# Minibinder variants against a nematode SUI1 domain-containing protein

The target is a SUI1 domain-containing protein from Nematoda.

Target sequence: MSITNLNKPKDAFEQLEDEEGTKQGFCHIRIQQRTGRKTITTVQGIAPEYDLKKICRYLKKEYNCNGTIVEHPEYGEVLQLTGDQRQQVKDFLCKVGIVKEENCKIHGF

Starting binder sequence: DELARQYRILLKVFKELGYERERRALIEAVRRVEEAAGQMSEEERRRRLRRVMRRYIRIAREVLMPQ

A model of the two together, with the target as the first chain:
């Protein structure tokens, strides 16, 4: 394996982790239209040390929606919420520090 | 305001997950800063509030991990 990126001291440490497969995950928040006007928000890439069941429970109660956790062959556990909760989820994850804002992307239709 | 939004989110996390001791402690910590606010600059007030929020953000992350 080659090391090709020589950045600032902090970036160098993070780069070494990336090259060894320890990179912090990037979080993707997507919207999906099911039938008619019904939408589902999906959240992938929350770091595995967090309890997605607790996060789901909080989000369901706070935003009065339903939610479930599904297993994806490629992305692992993915959180699904009814409705368009994209901004609310990003705000929560970032403000609690689960995800850095720069590592969290909202996708549109 | 970012500090106010962090505060509200932290209170809601502790409430919905049943961490009432942590919720009350956060409220008390913020109240102490606000009670002293007249004796400090706005910059110092916000610095102290940021410190409180950092502490309780760490606690919130811990309660959001498996027990």
């Amino acid at each position: 394996m080659s090391i090709t990126n020589l950045n600032k001291p902090k970036d160098a440490f993070e780069q070494l982790e990336d090259e060894e497969g320890t990179k912090q995950g990037f979080c993707h928040i997507r919207i999906q239209q099911r039938t008619g006007r019904k939408t589902i928000t999906t959240v992938q890439g929350i770091a595995p040390e967090y309890d997605l069941k607790k996060i789901c429970r909080y989000l369901k109660k706070e935003y009065n929606c339903n939610g479930t956790i599904v297993e994806h062959p490629e992305y692992g556990e993915v959180l699904q919420l009814t409705g368009d909760q994209r901004q609310q989820v990003k705000d929560f994850l970032c403000k609690v520090g689960i995800v850095k804002e720069e590592n969290c992307k909202i996708h549109g239709f | 305001d970012e500090l106010a939004r962090q505060y509200r989110i932290l209170l809601k996390v502790f409430k919905e997950l049943g961490y009432e001791r942590e919720r009350r402690a956060l409220i008390e910590a913020v109240r102490r800063v606000e009670e002293a606010a007249g004796q400090m600059s706005e910059e110092e007030r916000r610095r102290r509030l940021r410190r409180v929020m950092r502490r309780y953000i760490r606690i919130a992350r811990e309660v959001l991990m498996p027990q």

All structures and outcomes here are computed rather than measured, so real binding may differ.

## Trial 1

For the binder carrying L to V at position 64, predicted association is strongly disfavored relative to the starting design. Binder L64, at the end of helix 3, forms a backbone-to-backbone hydrogen bond with target D51. With valine, the binder has no reliable placement. The shorter, beta-branched side chain may fit this helix end poorly or miss nearby nonpolar target residues. The starting sequence remains the working design.

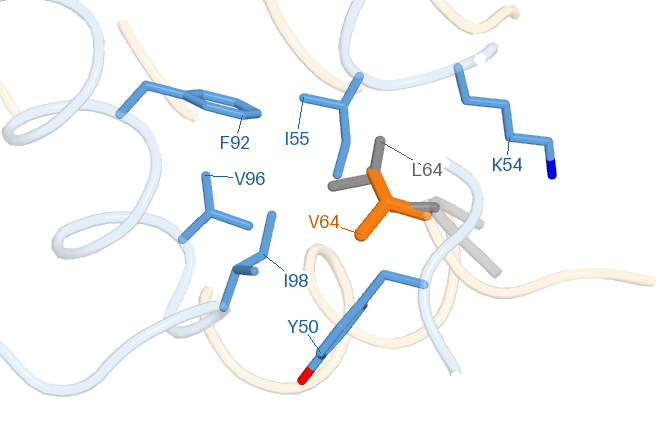
L to V at position 64, with the old side chain gray, the new one orange, and target residues including Y50, K54 and F92 blue. The close-ups each come from a single predicted structure, whose polar contacts are dashed; the discussion ignores those that don't recur across predictions.

## Trial 2

With M to R at position 65 and Q to W at position 67, predicted affinity is greatly diminished. In the binder's C-terminal loop, M65 rests against target E49 and Y50 and hydrogen bonds through its backbone to target K54, which binder Q67 only grazes. The variant yields no dependable complex, and this trial alone cannot say which mutation is responsible. Neither is kept.

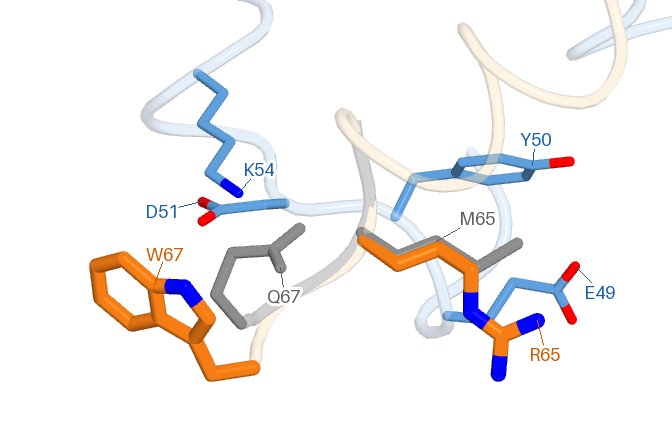
M to R at position 65 and Q to W at position 67, beside target E49, Y50, D51 and K54.

## Trial 3

The model says V to Y at position 13 severely weakens the interface. Binder V13, in helix 1, sits against the rings of target Y58 and F92. With tyrosine, the binding arrangement becomes uncertain, probably because a space suited to valine cannot take another ring. V13 stays.

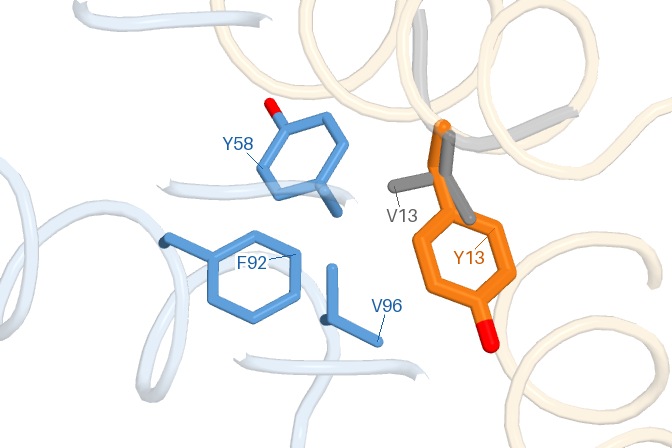
V to Y at position 13, overlaid on the earlier design's pose, with target Y58, F92 and V96.

## Trial 4

In short, L to K at position 64 with M to Q at position 65 is predicted to be far worse. In the working design, these residues make backbone hydrogen bonds to target D51 and K54, respectively, but the variant cannot be placed with confidence. Lysine may be unwelcome beside target K54 and its nonpolar neighbors, though the mutations are not separated here. Both are dropped.

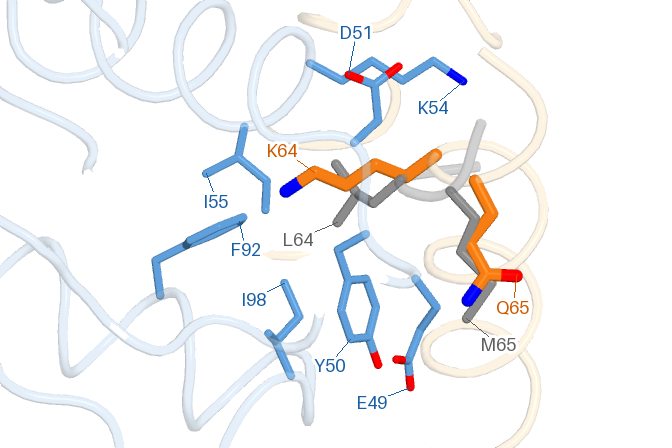
L to K at position 64 and M to Q at position 65, overlaid on the earlier pose, with target E49, Y50, D51, K54 and F92.

## Trial 5

Incorporating M to R at position 65 is not expected to alter affinity appreciably. Arginine loses methionine's contact with target Y50 but preserves the packing against target E49 and the backbone bond to target K54. Binder Y19 also gains a hydrogen bond to that lysine. Since arginine alone is tolerated, the loss in trial 2 points to binder W67, by itself or in combination. The working design keeps M65.

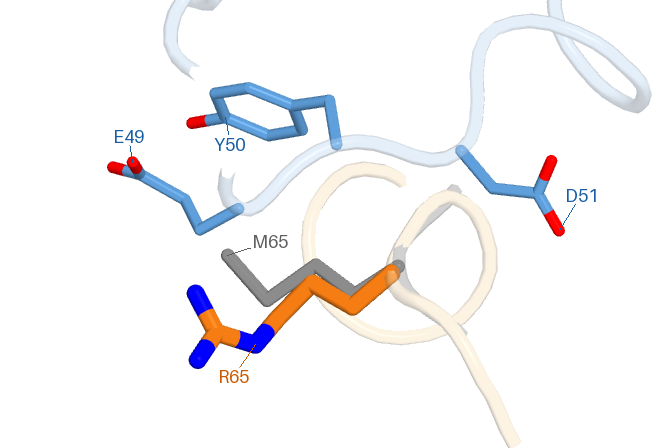
M to R at position 65, near target E49, Y50 and D51.

## Trial 6

With K to F at position 12, the modelled grip on the target is about as tight as before. Binder K12, in helix 1, lies against target Y58 and E62 and forms a salt bridge with the latter. Phenylalanine retains only the packing against E62, and binder E16 loses contact with target Y58. The salt bridge therefore seems dispensable, but the mutation brings no gain and K12 stays.

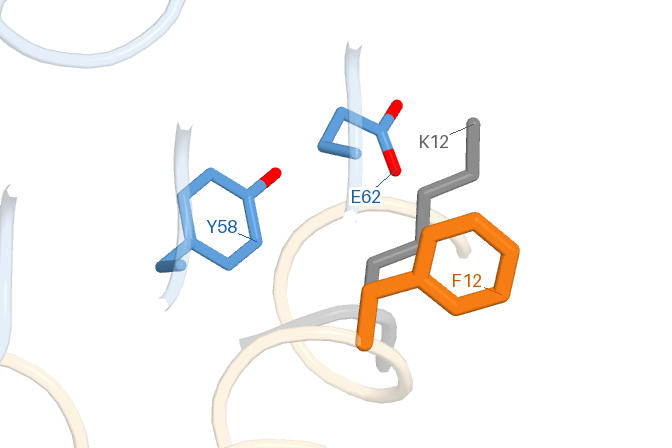
K to F at position 12, near target Y58 and E62.

## Trial 7

For the binder carrying E to D at position 16, predicted association is favored over the working design. Binder E16, in helix 1, leans on target Y58 and K61. Aspartate keeps these contacts, adds a backbone hydrogen bond to target K61 and touches target E62. The shorter side chain may allow a closer fit that outweighs the nearby negative charge of E62. D16 enters the working design.

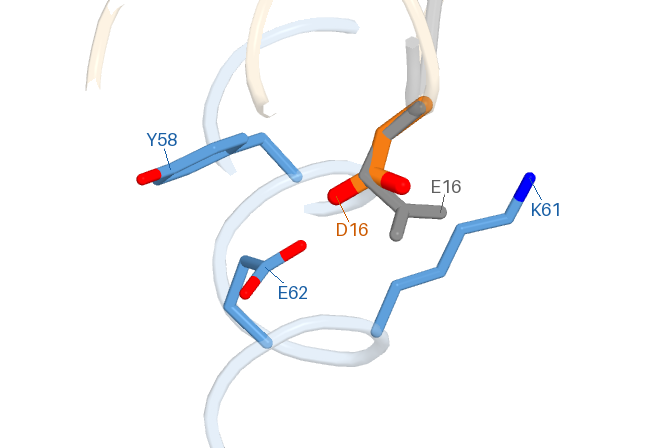
E to D at position 16, near target Y58, K61 and E62.

## Trial 8

With M to E at position 65, computed affinity falls far below that of the working design. Binder M65 contacts target E49 and Y50, whereas the glutamate variant has no trustworthy bound position. Repulsion from target E49 and D51 is a plausible cause, and would fit the tolerance for arginine here. The mutation is discarded.

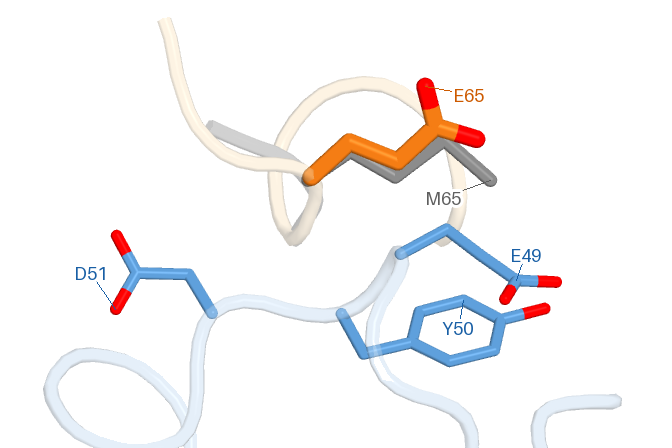
M to E at position 65, near target E49, Y50 and D51.

## Trial 9

The model says I to Y at position 9 greatly weakens the interface. In the working design, I9 of helix 1 packs against target K95. Tyrosine leaves the binder without a convincing placement. As at position 13, a turn along the helix, a large ring probably crowds a closely fitted surface. I9 stays.

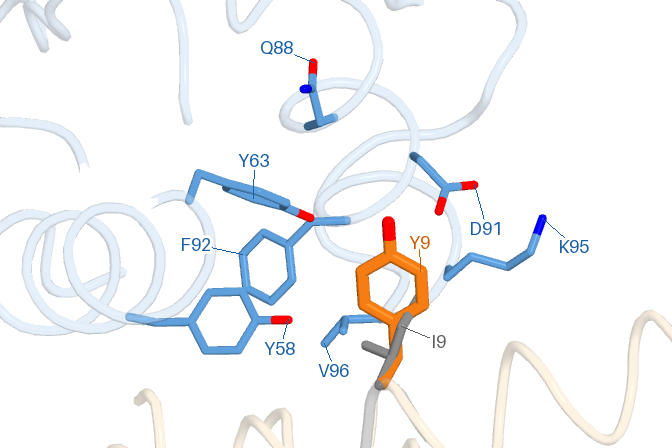
I to Y at position 9, overlaid on the earlier pose, with target residues including D91, F92, K95 and V96.

## Trial 10

In a word, the prediction for D to T at position 16 is neutral. Threonine still touches target Y58 and K61. It gives up the backbone hydrogen bond to K61 and the contact with target E62, but also removes the close pairing of negative charges. These changes may offset each other, and shortness may matter more here than charge. D16 is retained.

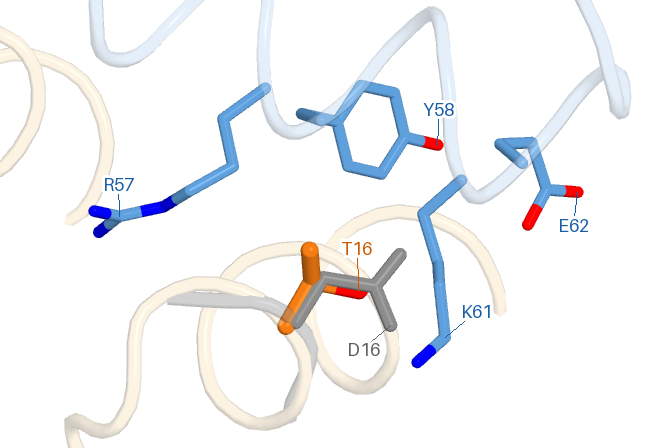
D to T at position 16, near target R57, Y58, K61 and E62.

## Trial 11

Incorporating E to P at position 2 and R to Y at position 5 is expected to boost affinity. Both lie early in helix 1. In the working design, E2 only brushes target K95, and R5 puts a positive charge close to that lysine. Binder P2 makes no lasting contact, while Y5 packs against target K95 and hydrogen bonds to target D91. Binder Q6 also gains a hydrogen bond to the K95 backbone, and binder L64 meets target V96.

Relief of charge repulsion is a reasonable explanation, although neither mutation is tested alone. Both are carried forward.

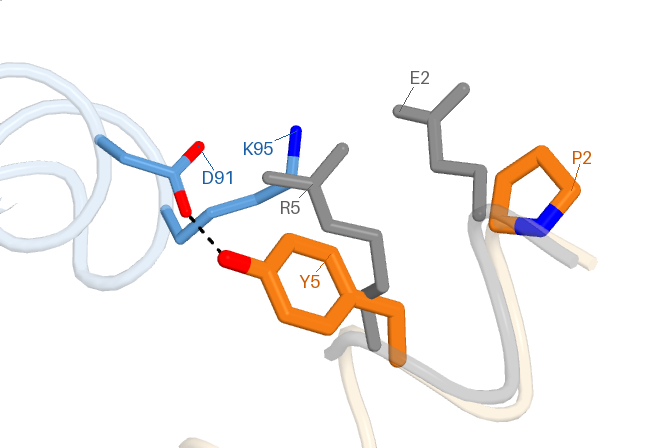
R to Y at position 5 and E to P at position 2, with target D91 and K95.

## Trial 12

With Y to D at position 5 and M to R at position 65, the predicted grip is essentially unchanged. Binder D5 stays against target K95 without the hydrogen bond to target D91, and binder R65 again lacks contact with target Y50. The contacts just gained by binder Q6 and L64 disappear, while binder R61 gains a hydrogen bond to the backbone of target V96. Position 5 may not need a ring, though the mutations could be compensating for each other. Neither is adopted.

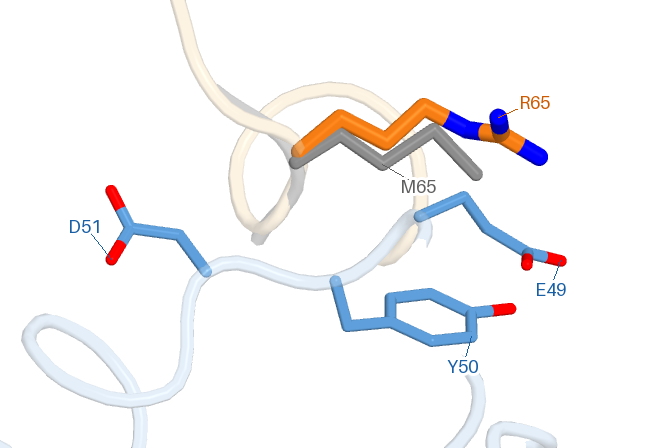
M to R at position 65, shown with target E49, Y50 and D51.

## Trial 13

For the binder carrying L to K at position 64, modelled association is heavily disfavored. Binder L64 now touches target V96 as well as bonding to the backbone of target D51, and the lysine variant has no well-defined binding mode. Lysine and valine both have the backbone groups for that bond, so their poor results suggest that leucine's shape and nonpolar character matter. L64 stays.

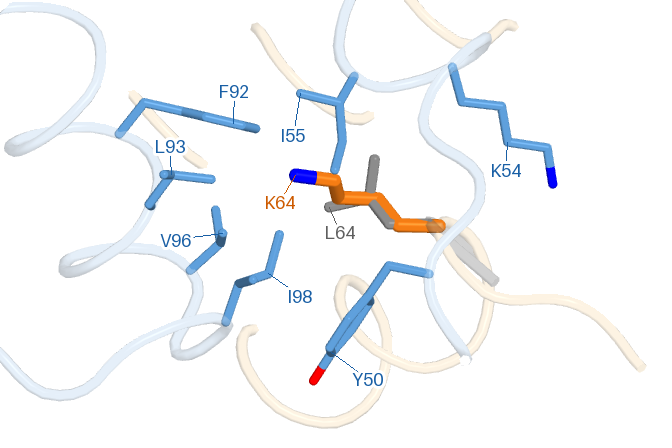
L to K at position 64, overlaid on the earlier pose, with target residues including K54, I55, F92, V96 and I98.

## Trial 14

With D to E at position 16, predicted affinity is sharply diminished. Glutamate still rests on target Y58 and K61 but loses the backbone hydrogen bond to K61 and the contact with target E62. Binder L17 also parts from target R57, and binder L64 from target V96. The extra methylene may shift how the whole binder sits, consistent with trials 7 and 10. The working design keeps D16.

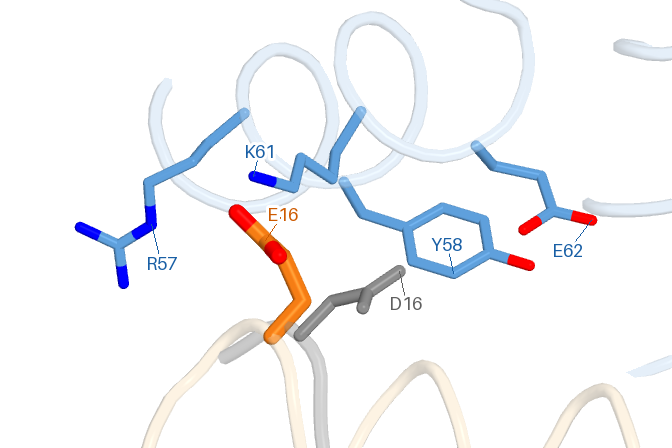
D to E at position 16, near target R57, Y58, K61 and E62.

## Trial 15

The model says V to E at position 63 with P to Y at position 66 weakens the interface. Binder position 63, in helix 3, keeps its backbone hydrogen bond to target K54. In the following loop, Y66 preserves proline's contacts with target Y50 and D51 and adds packing and a backbone hydrogen bond with target E49. However, binder Y19 loses its bond to target K54, and binder L64 leaves target V96. Those losses, or a more flexible loop, may outweigh the additions, but neither mutation can be singled out. Both are dropped.

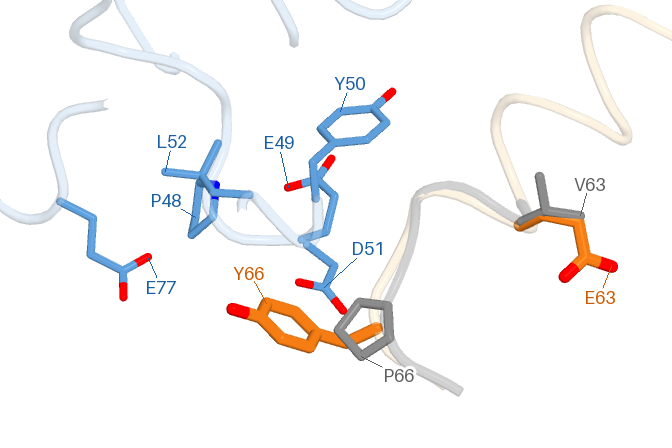
P to Y at position 66 and V to E at position 63, with target residues including E49, Y50 and D51.

## Trial 16

Summed up in a word, the prediction for L to F at position 17 is better. Binder L17, in helix 1, lies against target K54 and R57, and phenylalanine extends this contact to target Y58. A flat ring probably suits the long aliphatic stems of the basic residues and the adjacent tyrosine.

Nearby, binder I9 gains contact with target F92, and binder K12 with target Y58, while binder V13 loses F92. Binder D16 trades its Y58 contact and backbone bond to target K61 for a salt bridge with K61. F17 joins the working design.

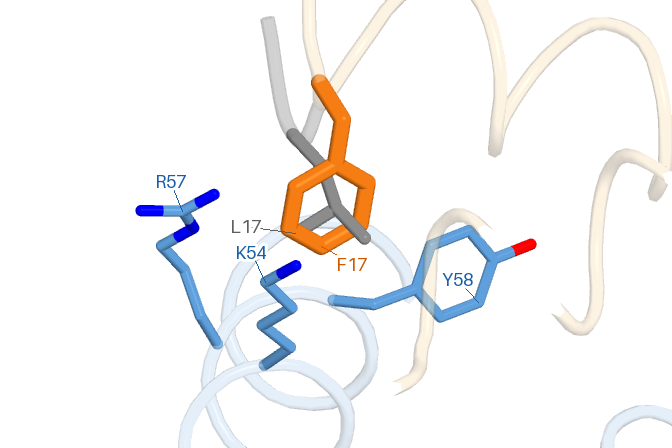
L to F at position 17, near target K54, R57 and Y58.

## Trial 17

Incorporating I to A at position 57 is expected to raise affinity. Binder I57, in helix 3, only skims target K95, V96 and G97, whereas alanine settles against V96. Binder L10 and R61 also gain contact with target V96, although binder L64 loses it, and the R61 hydrogen bond moves from the backbone of target G97 to that of V96. Removing bulk may let the helices seat more closely. A57 is carried forward.

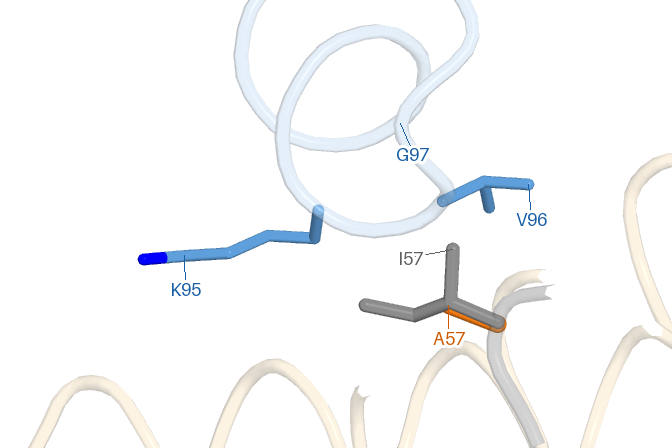
I to A at position 57, near target K95, V96 and G97.

## The final design

The best design in the series carries E to P at position 2, R to Y at position 5, E to D at position 16, L to F at position 17 and I to A at position 57. It is predicted to bind far better than the start, and its interface is modelled with confidence.

Final binder sequence: DPLAYQYRILLKVFKDFGYERERRALIEAVRRVEEAAGQMSEEERRRRLRRVMRRYARIAREVLMPQ

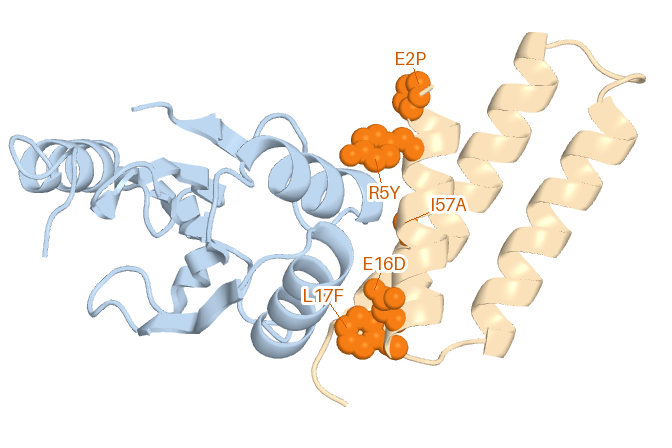
The final complex, with the target pale blue, the binder pale orange and side chains that differ from the start as orange spheres.

## What this target wants from a binder

Along helix 1, the predictions favor compact nonpolar residues at positions 9 and 13, where I9 meets target F92 and K95 and V13 meets target Y58. Tyrosine is strongly disfavored at both. A ring does suit position 17, against target K54, R57 and Y58. Position 16, beside target K61, favors a short polar residue, aspartate or threonine, over glutamate. Tyrosine at position 5, tested alongside P2, bonds to target D91 and avoids a positive charge near target K95. The salt bridge from position 12 appears optional.

On helix 3, the predictions favor a small residue at position 57, with A57 and R61 both meeting target V96. Position 64 favors leucine, which in the final design packs against target K54 and F92, and tolerates neither valine nor lysine. The backbone of binder positions 63 to 65 hydrogen bonds to target D51 and K54.

In the terminal loop, position 65 accepts methionine or arginine beside target E49. The predictions favor avoiding glutamate there, as well as W67 paired with R65 and E63 paired with Y66.